# A minibinder on the helical face of a thermonuclease

The surface this binder covers, on a thermonuclease from Roseobacteraceae, is mostly helical. Alanines, a methionine and a phenylalanine form a nonpolar strip, with charged side chains and a short loop alongside.

The target sequence: MIRAALVAAVVLGGCTPLPPTAVAYVPTRANAVCAITEVVDGDTLRLSCTEGRGGTVRLVGFDTPETYRPGCAAEKARGEMAKRFLEAHLRQARVIRPDYQGKDKYKRLLVRFEVDGTNLAKTMVDARLAVPYAGGKRIDWCRKLAA

The starting minibinder, 68 residues long: QNNDDDDDDDEEMKRMALRPLMDLMAELIRRLRAAIAAYRAGDGGAEDEIRELLEMMREIMKFYLSYQ

Modelled complex:
């Protein structure tokens, strides 16, 4: 949401603008210019791109706790921390390099991010805000966080 | 002798998380104040909100302290 950034920020109706770097250019395979318009949670975001090529992105390589339908308060808290950490990290980023890997059955774009030279999955896992994830059954975050 | 690289990584993780952590805590404090006011006004749902907020704040503090 620095928004005026961008044109996308203006389109979002005048909410508090994100810094330009937080809505920074995210190139796609189609050479479109994309802006991150929302960090939905710690592993999900939305893009708005030139020529309408945006959408919901599932960031690949890691899984974060749920914020929408968490199983417990601990999961909700850790998920909110992951969401805000990701938002701040992307806001400070100079270069975000996406690696598009297709779509899932919900038509979300499956994208691996490299942020300022580092795999985003590594950053999120090292911050203890995510676990490595390659598909399949997600862990039970409430059980993990209770330990 | 410790693992200097691990210590530097931990301190960097703490710095990277600090502002988002503080922002979340501030939001939860605002919600807690509102929930307490609602509880005093007789809103029966406010007790559950207070409990959830306190549990979330406890988890945030636990997470922060794990990096000290």

The binder's first helix lies across target M81, R84 and F85, while its second runs from target A73 past R78 to the loop at R128. Every residue numbered above 68 here belongs to the target, and the rest to the binder.

All structures and binding changes are computed, not measured. Each mutant is made from, and compared with, the incumbent, meaning the best design so far.

## The two helices along the nonpolar strip

Next to the starting design, the P20L and E55V mutant is predicted to bind worse. Binder P20 rests against target R84 and F85, and E55, on the second helix, against A73. The mutant cannot be placed reliably on the target, so its contacts offer no explanation.

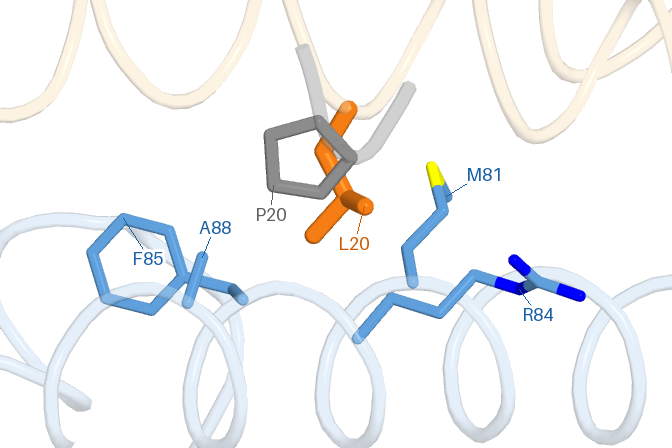
P20L laid onto the incumbent's pose near target M81, R84 and F85, with the old side chain gray, the new one orange and target residues blue. Throughout, dashed lines are the polar contacts of just the one model drawn; some don't hold up in repeat predictions, and the text doesn't count them.

With L24Q and Y67Q, predicted affinity falls. Binder L24 nestles among target E80, M81 and R84, while Y67 hydrogen-bonds to the backbone of A127. No dependable pose emerges, but glutamine plausibly lacks both leucine's greasy surface and tyrosine's reach.

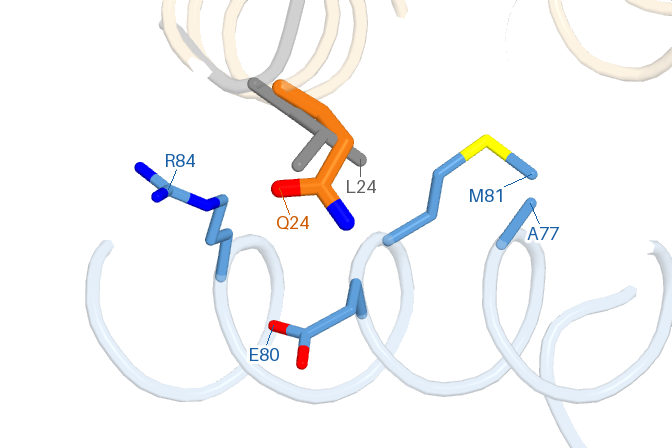
L24Q overlaid on the incumbent's pose beside target E80, M81 and R84.

Applied to this binder, L21Y and M56Q are predicted to be detrimental. Binder L21 touches target M81, and M56 covers A73, K76 and A77. Both replacements bring polar groups to largely nonpolar contacts, a possible cost, though the new arrangement is uncertain.

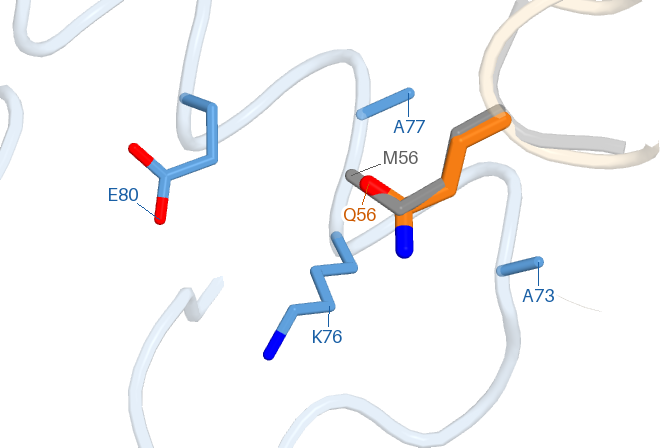
M56Q superimposed on the incumbent near target A73, K76 and A77.

The computed binding call for P20D, E59Q and K62Y is a loss. In the incumbent, E59 forms a salt bridge with target R78, and K62 hydrogen-bonds to the backbone of L145. The mutant's placement is unresolved, but glutamine cannot keep that charge pair, and aspartate at 20 would put a charge beside target F85.

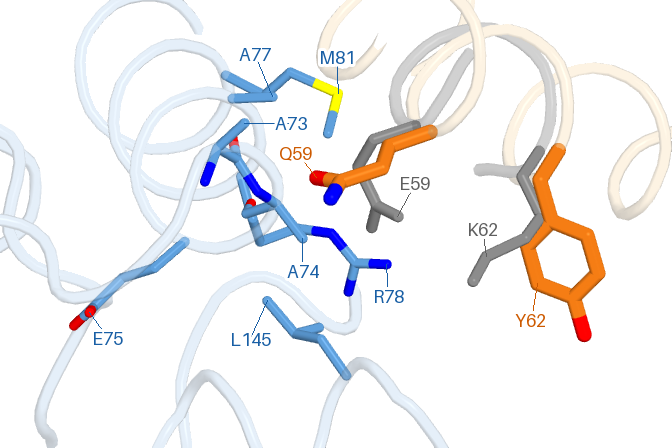
E59Q and K62Y overlaid on the incumbent near target A74, R78 and L145.

It seems from the model that E27P, E52N and F63R together are unfavorable to binding. Binder E27 pairs with target R84, E52 only grazes A73 and K76, and F63 lies against R78, M81, R128 and L129. There is no trustworthy new pose, though a proline within a helix and an arginine among arginines are both plausible liabilities.

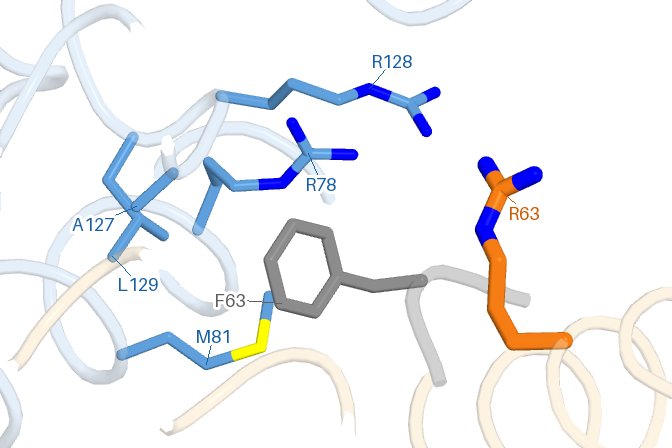
F63R laid onto the incumbent's pose among target R78, M81, R128 and L129.

## The second helix beside target R78 and R128

Compared with the incumbent, the E52S and Y67N mutant is expected to bind less well. Binder E52 has little contact to lose, whereas asparagine at 67 may be too short to reach the backbone of target A127. Without a clear pose, this remains a guess.

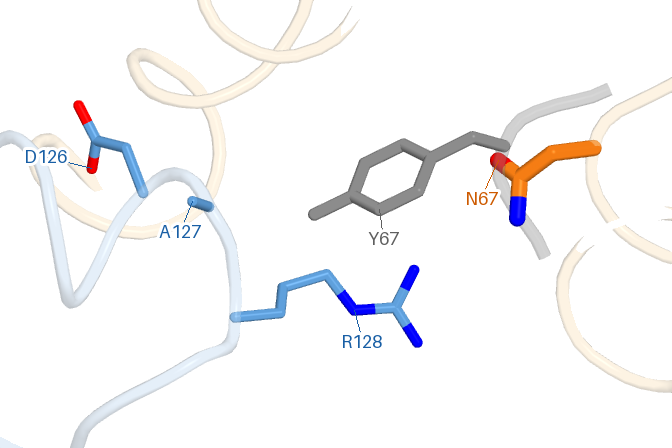
Y67N superimposed on the incumbent beside target D126, A127 and R128.

For A17S and F63R, modelled affinity is diminished. Serine adds a hydroxyl where binder A17 meets target F85, and arginine again replaces the ring near target R78 and R128. Charge repulsion would fit both F63R mutants, but neither isolates it or settles into a convincing complex.

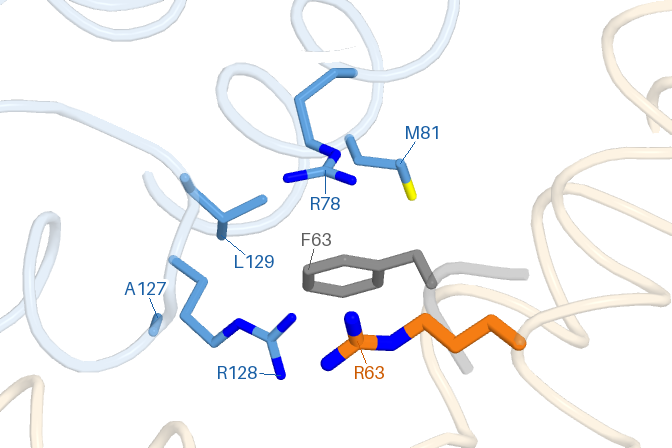
F63R overlaid on the incumbent near target R78, M81 and R128.

Introducing F63M and Y67W is predicted to hurt binding. Methionine keeps position 63 nonpolar beside target M81, while tryptophan gives up the tyrosine hydroxyl and adds bulk near A127. The model finds no reliable fit, leaving the cause open.

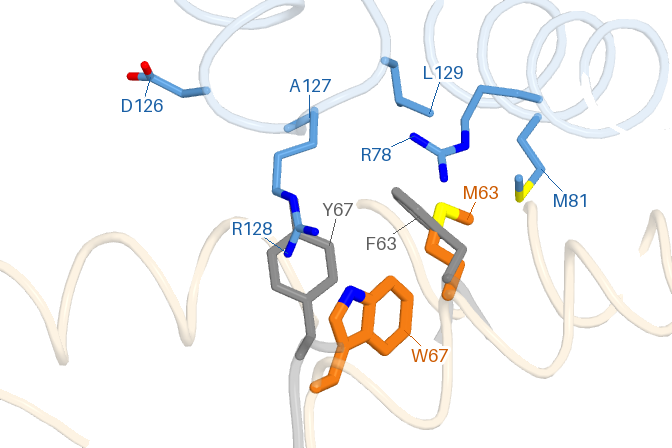
F63M and Y67W laid onto the incumbent's pose near target R78, M81, A127 and R128.

The binding call for E12H and F63V is a large predicted gain. Position 12, on the first helix, has no steady target contact before or after. V63 keeps the contacts with target R78 and M81 but leaves R128 and L129. Binder E59 now also leans on R78, K62 comes close to that like charge, and S66 loses its hydrogen bond to R128.

A smaller side chain may let the helix seat more comfortably, but these mixed changes do not clearly explain so large a gain. Both replacements carry forward.

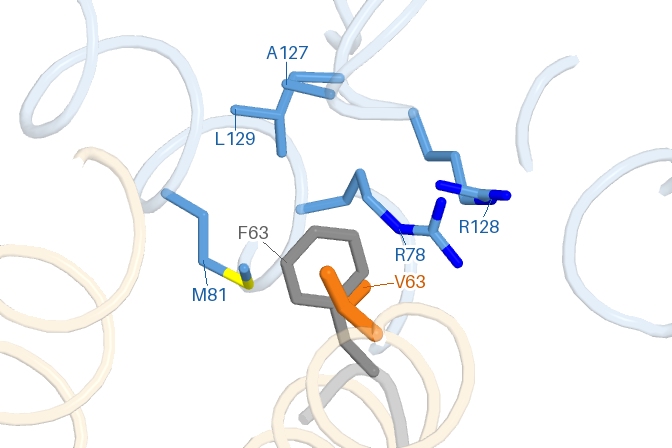
F63V with target R78, M81, R128 and L129.

Placed in the new incumbent, N3I and S66E appear strongly favorable to predicted binding. Position 3 sits in a loop and makes no lasting target contact either way. S66 rests against target R128, whereas E66 forms a salt bridge with R78. Meanwhile, target M81 gains contact with binder P20 and loses it with I60 and V63.

An acid suits this arginine-rich edge and is the likelier contributor, although it is not tested alone. Both replacements are kept.

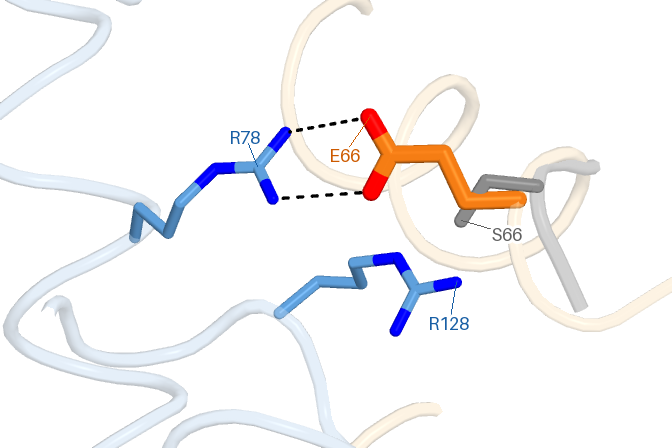
S66E with target R78 and R128.

## The middle of the interface, around target M81 and F85

Next to that incumbent, the M16I and K62Q mutant is predicted to bind far worse. Binder M16 lies across target F85 and H89, and K62 reaches the backbone of L145. Both new side chains are shorter and might fall short of those partners, but no firm pose is available to check.

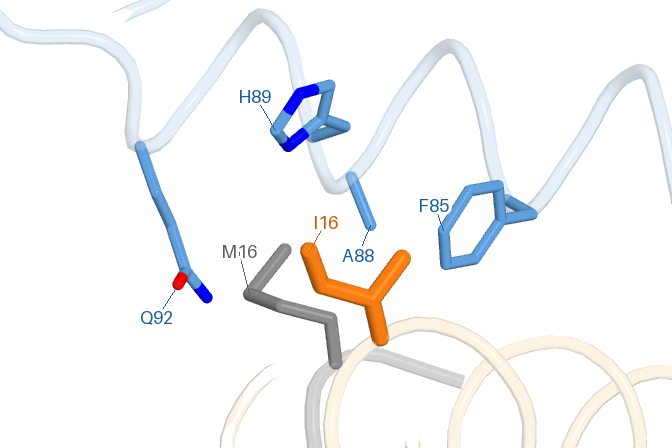
M16I overlaid on the incumbent near target F85, A88, H89 and Q92.

With E52P and I60M, computed affinity drops sharply. By now binder E52 makes a salt bridge with target K76, and I60 touches A77. Proline removes the charge and may distort the second helix, while methionine changes the shape of a nonpolar contact. Where the mutant sits is unclear.

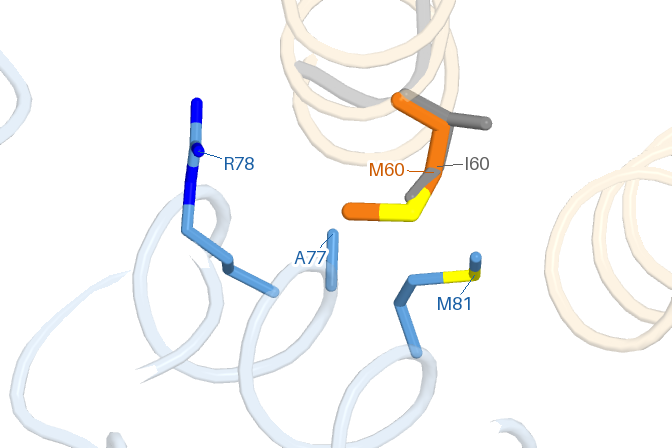
I60M superimposed on the incumbent beside target A77, R78 and M81.

Applied together, M16Y and Y67K are predicted to be highly detrimental. A rigid ring replaces the flexible methionine against target F85 and H89, and lysine replaces a tyrosine that both touches and hydrogen-bonds to A127. Either could spoil the fit, and no well-defined complex separates them.

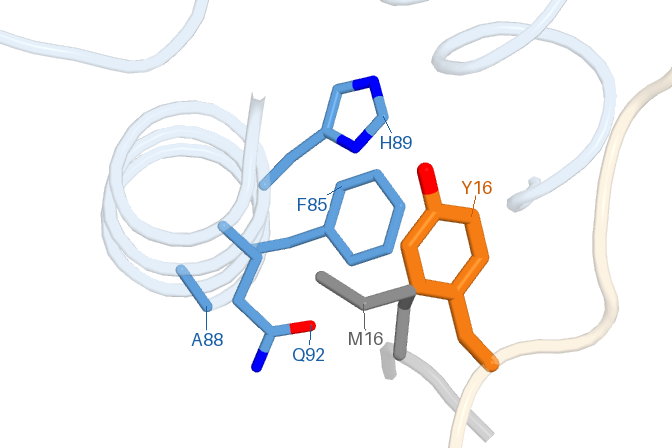
M16Y laid onto the incumbent's pose near target F85 and H89.

The modelled call for M16I, P20V and L24F is a gain. Along the first helix, I16 keeps target F85 and trades H89 for A88 and Q92. V20 retains M81, R84 and F85, and F24 adds A77 to leucine's partners. Elsewhere, binder D9 gains a hydrogen bond to target T118, M13 reaches F85, and I60 returns to M81.

Removing proline may regularize the helix, and the ring at 24 may cover the strip more fully. All three replacements enter the incumbent. M16I has now appeared in both a loss and a gain, a reminder that a group's outcome says little about any one member.

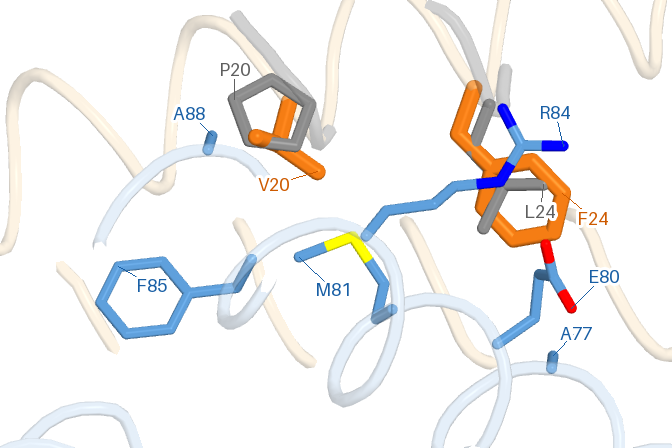
L24F and P20V with target A77, E80, M81, R84 and F85.

## The nonpolar contacts and their charged rim

It seems that M56Q, I60A and Y67N are very unfavorable to predicted binding. In the incumbent, M56 and I60 cover the strip from target A73 to M81, and Y67 holds A127. The mutant adopts a different pose: Q56 touches target V125 and hydrogen-bonds to D126, A60 meets P132, and N67 merely brushes A134 and G135. Losing so much nonpolar surface probably unseats the second helix.

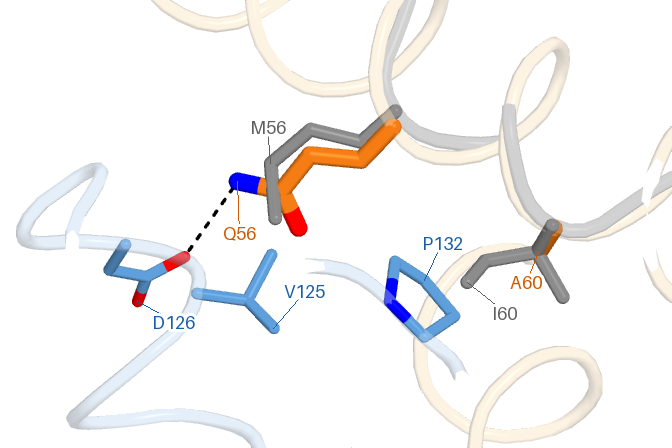
M56Q and I60A near target V125, D126 and P132, with the old binder laid onto the new pose.

Against the incumbent, the E59I, E66H and Y67R mutant is expected to bind much worse. Binder E59 and E66 both form salt bridges with target R78. The mutant has no credible pose, but removing both acids and swapping the tyrosine at target A127 for a positive charge near R128 looks electrostatically costly.

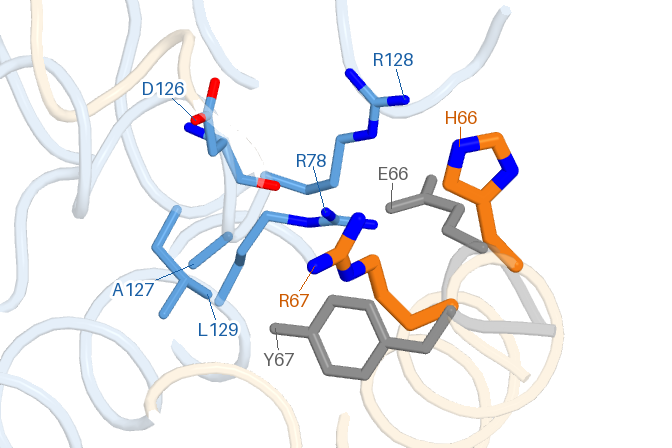
Y67R and E66H overlaid on the incumbent near target R78, A127 and R128.

For I60E and Y67F, predicted affinity is greatly diminished. E60 keeps target M81 but loses A77, and F67 still touches A127 but, lacking a hydroxyl, loses the backbone hydrogen bond. Target M81 also exchanges binder V20 for V63. The missing bond, a charge on the nonpolar strip, or both could account for the drop.

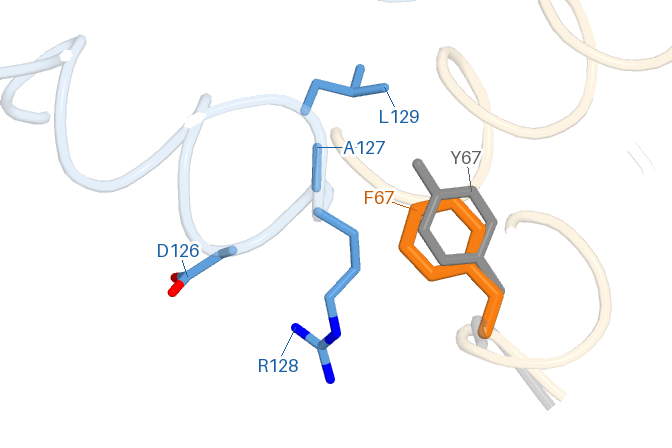
Y67F with target D126, A127, R128 and L129.

In this binder, I16F and E66P are predicted to be severely detrimental. F16 adds target H89 to its contacts, while P66 stays against R128 but loses the salt bridge to R78. Binder M13 shifts from D126 and A127 to H89, and target M81 again swaps V20 for V63. The ring may displace the first helix, and proline may strain the second.

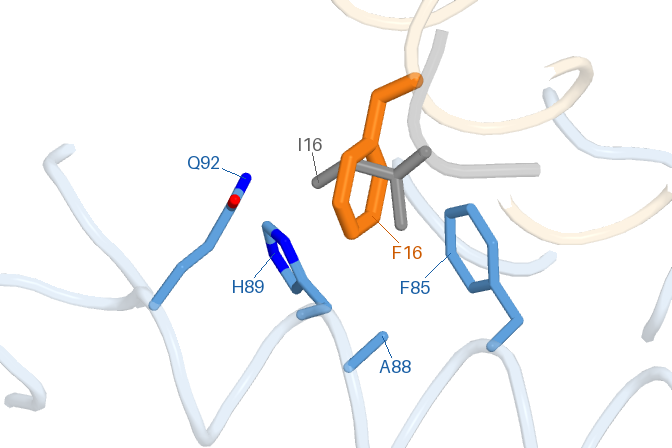
I16F with target F85, A88, H89 and Q92.

The computed call for E52Q and E59K is a large loss. Binder E52 pairs with target K76, and E59 with R78. The mutant's position is undetermined, but neutralizing one acid and reversing the other would be expected to remove both salt bridges and add repulsion.

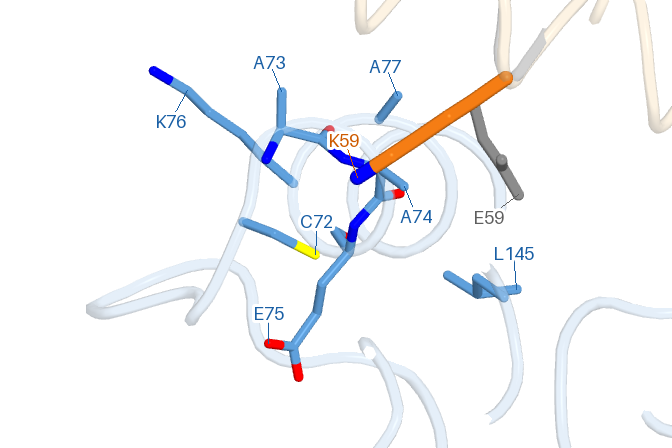
E59K superimposed on the incumbent near target A74, A77 and L145.

## What this surface wants

The best design carries N3I, E12H, M16I, P20V, L24F, F63V and S66E. It is predicted to bind far better than the start, and its interface is modelled with confidence.

Its sequence: QNIDDDDDDDEHMKRIALRVLMDFMAELIRRLRAAIAAYRAGDGGAEDEIRELLEMMREIMKVYLEYQ

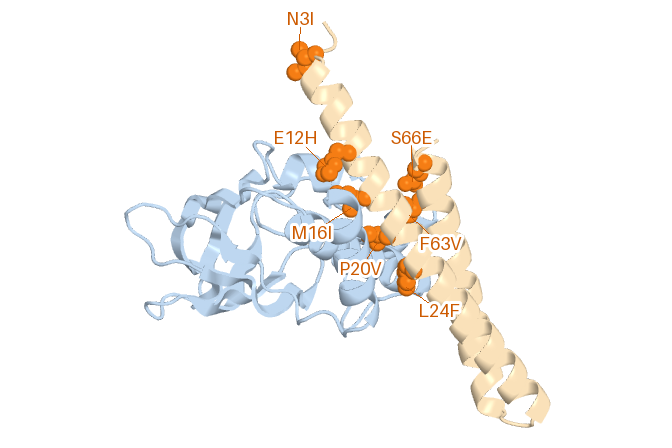
The whole final complex, with the target pale blue, the binder pale orange and side chains that differ from the start as orange spheres.

The predictions favor a continuous nonpolar cover over target A73, A77, M81 and F85. Binder M13, I16, A17 and V20 surround F85, L21 and F24 meet M81, and M56 and I60 complete the cover from the second helix. At position 63, the favored design has a compact valine in place of an aromatic ring.

Around the rim, they favor acids facing the target's bases: binder E27 at R84, E52 at K76, and E59 and E66 at R78. Hydrogen bonds add anchors, from binder D9 to target T118, and from K62 and Y67 to the backbones of L145 and A127. Every mutant that replaces Y67 is predicted to bind worse.

They disfavor mutants that put polar side chains on the strip, positive charges at 59, 63 or 67, or new prolines in the helices. Since every mutant combines replacements, these preferences are inferred from groups rather than established one residue at a time.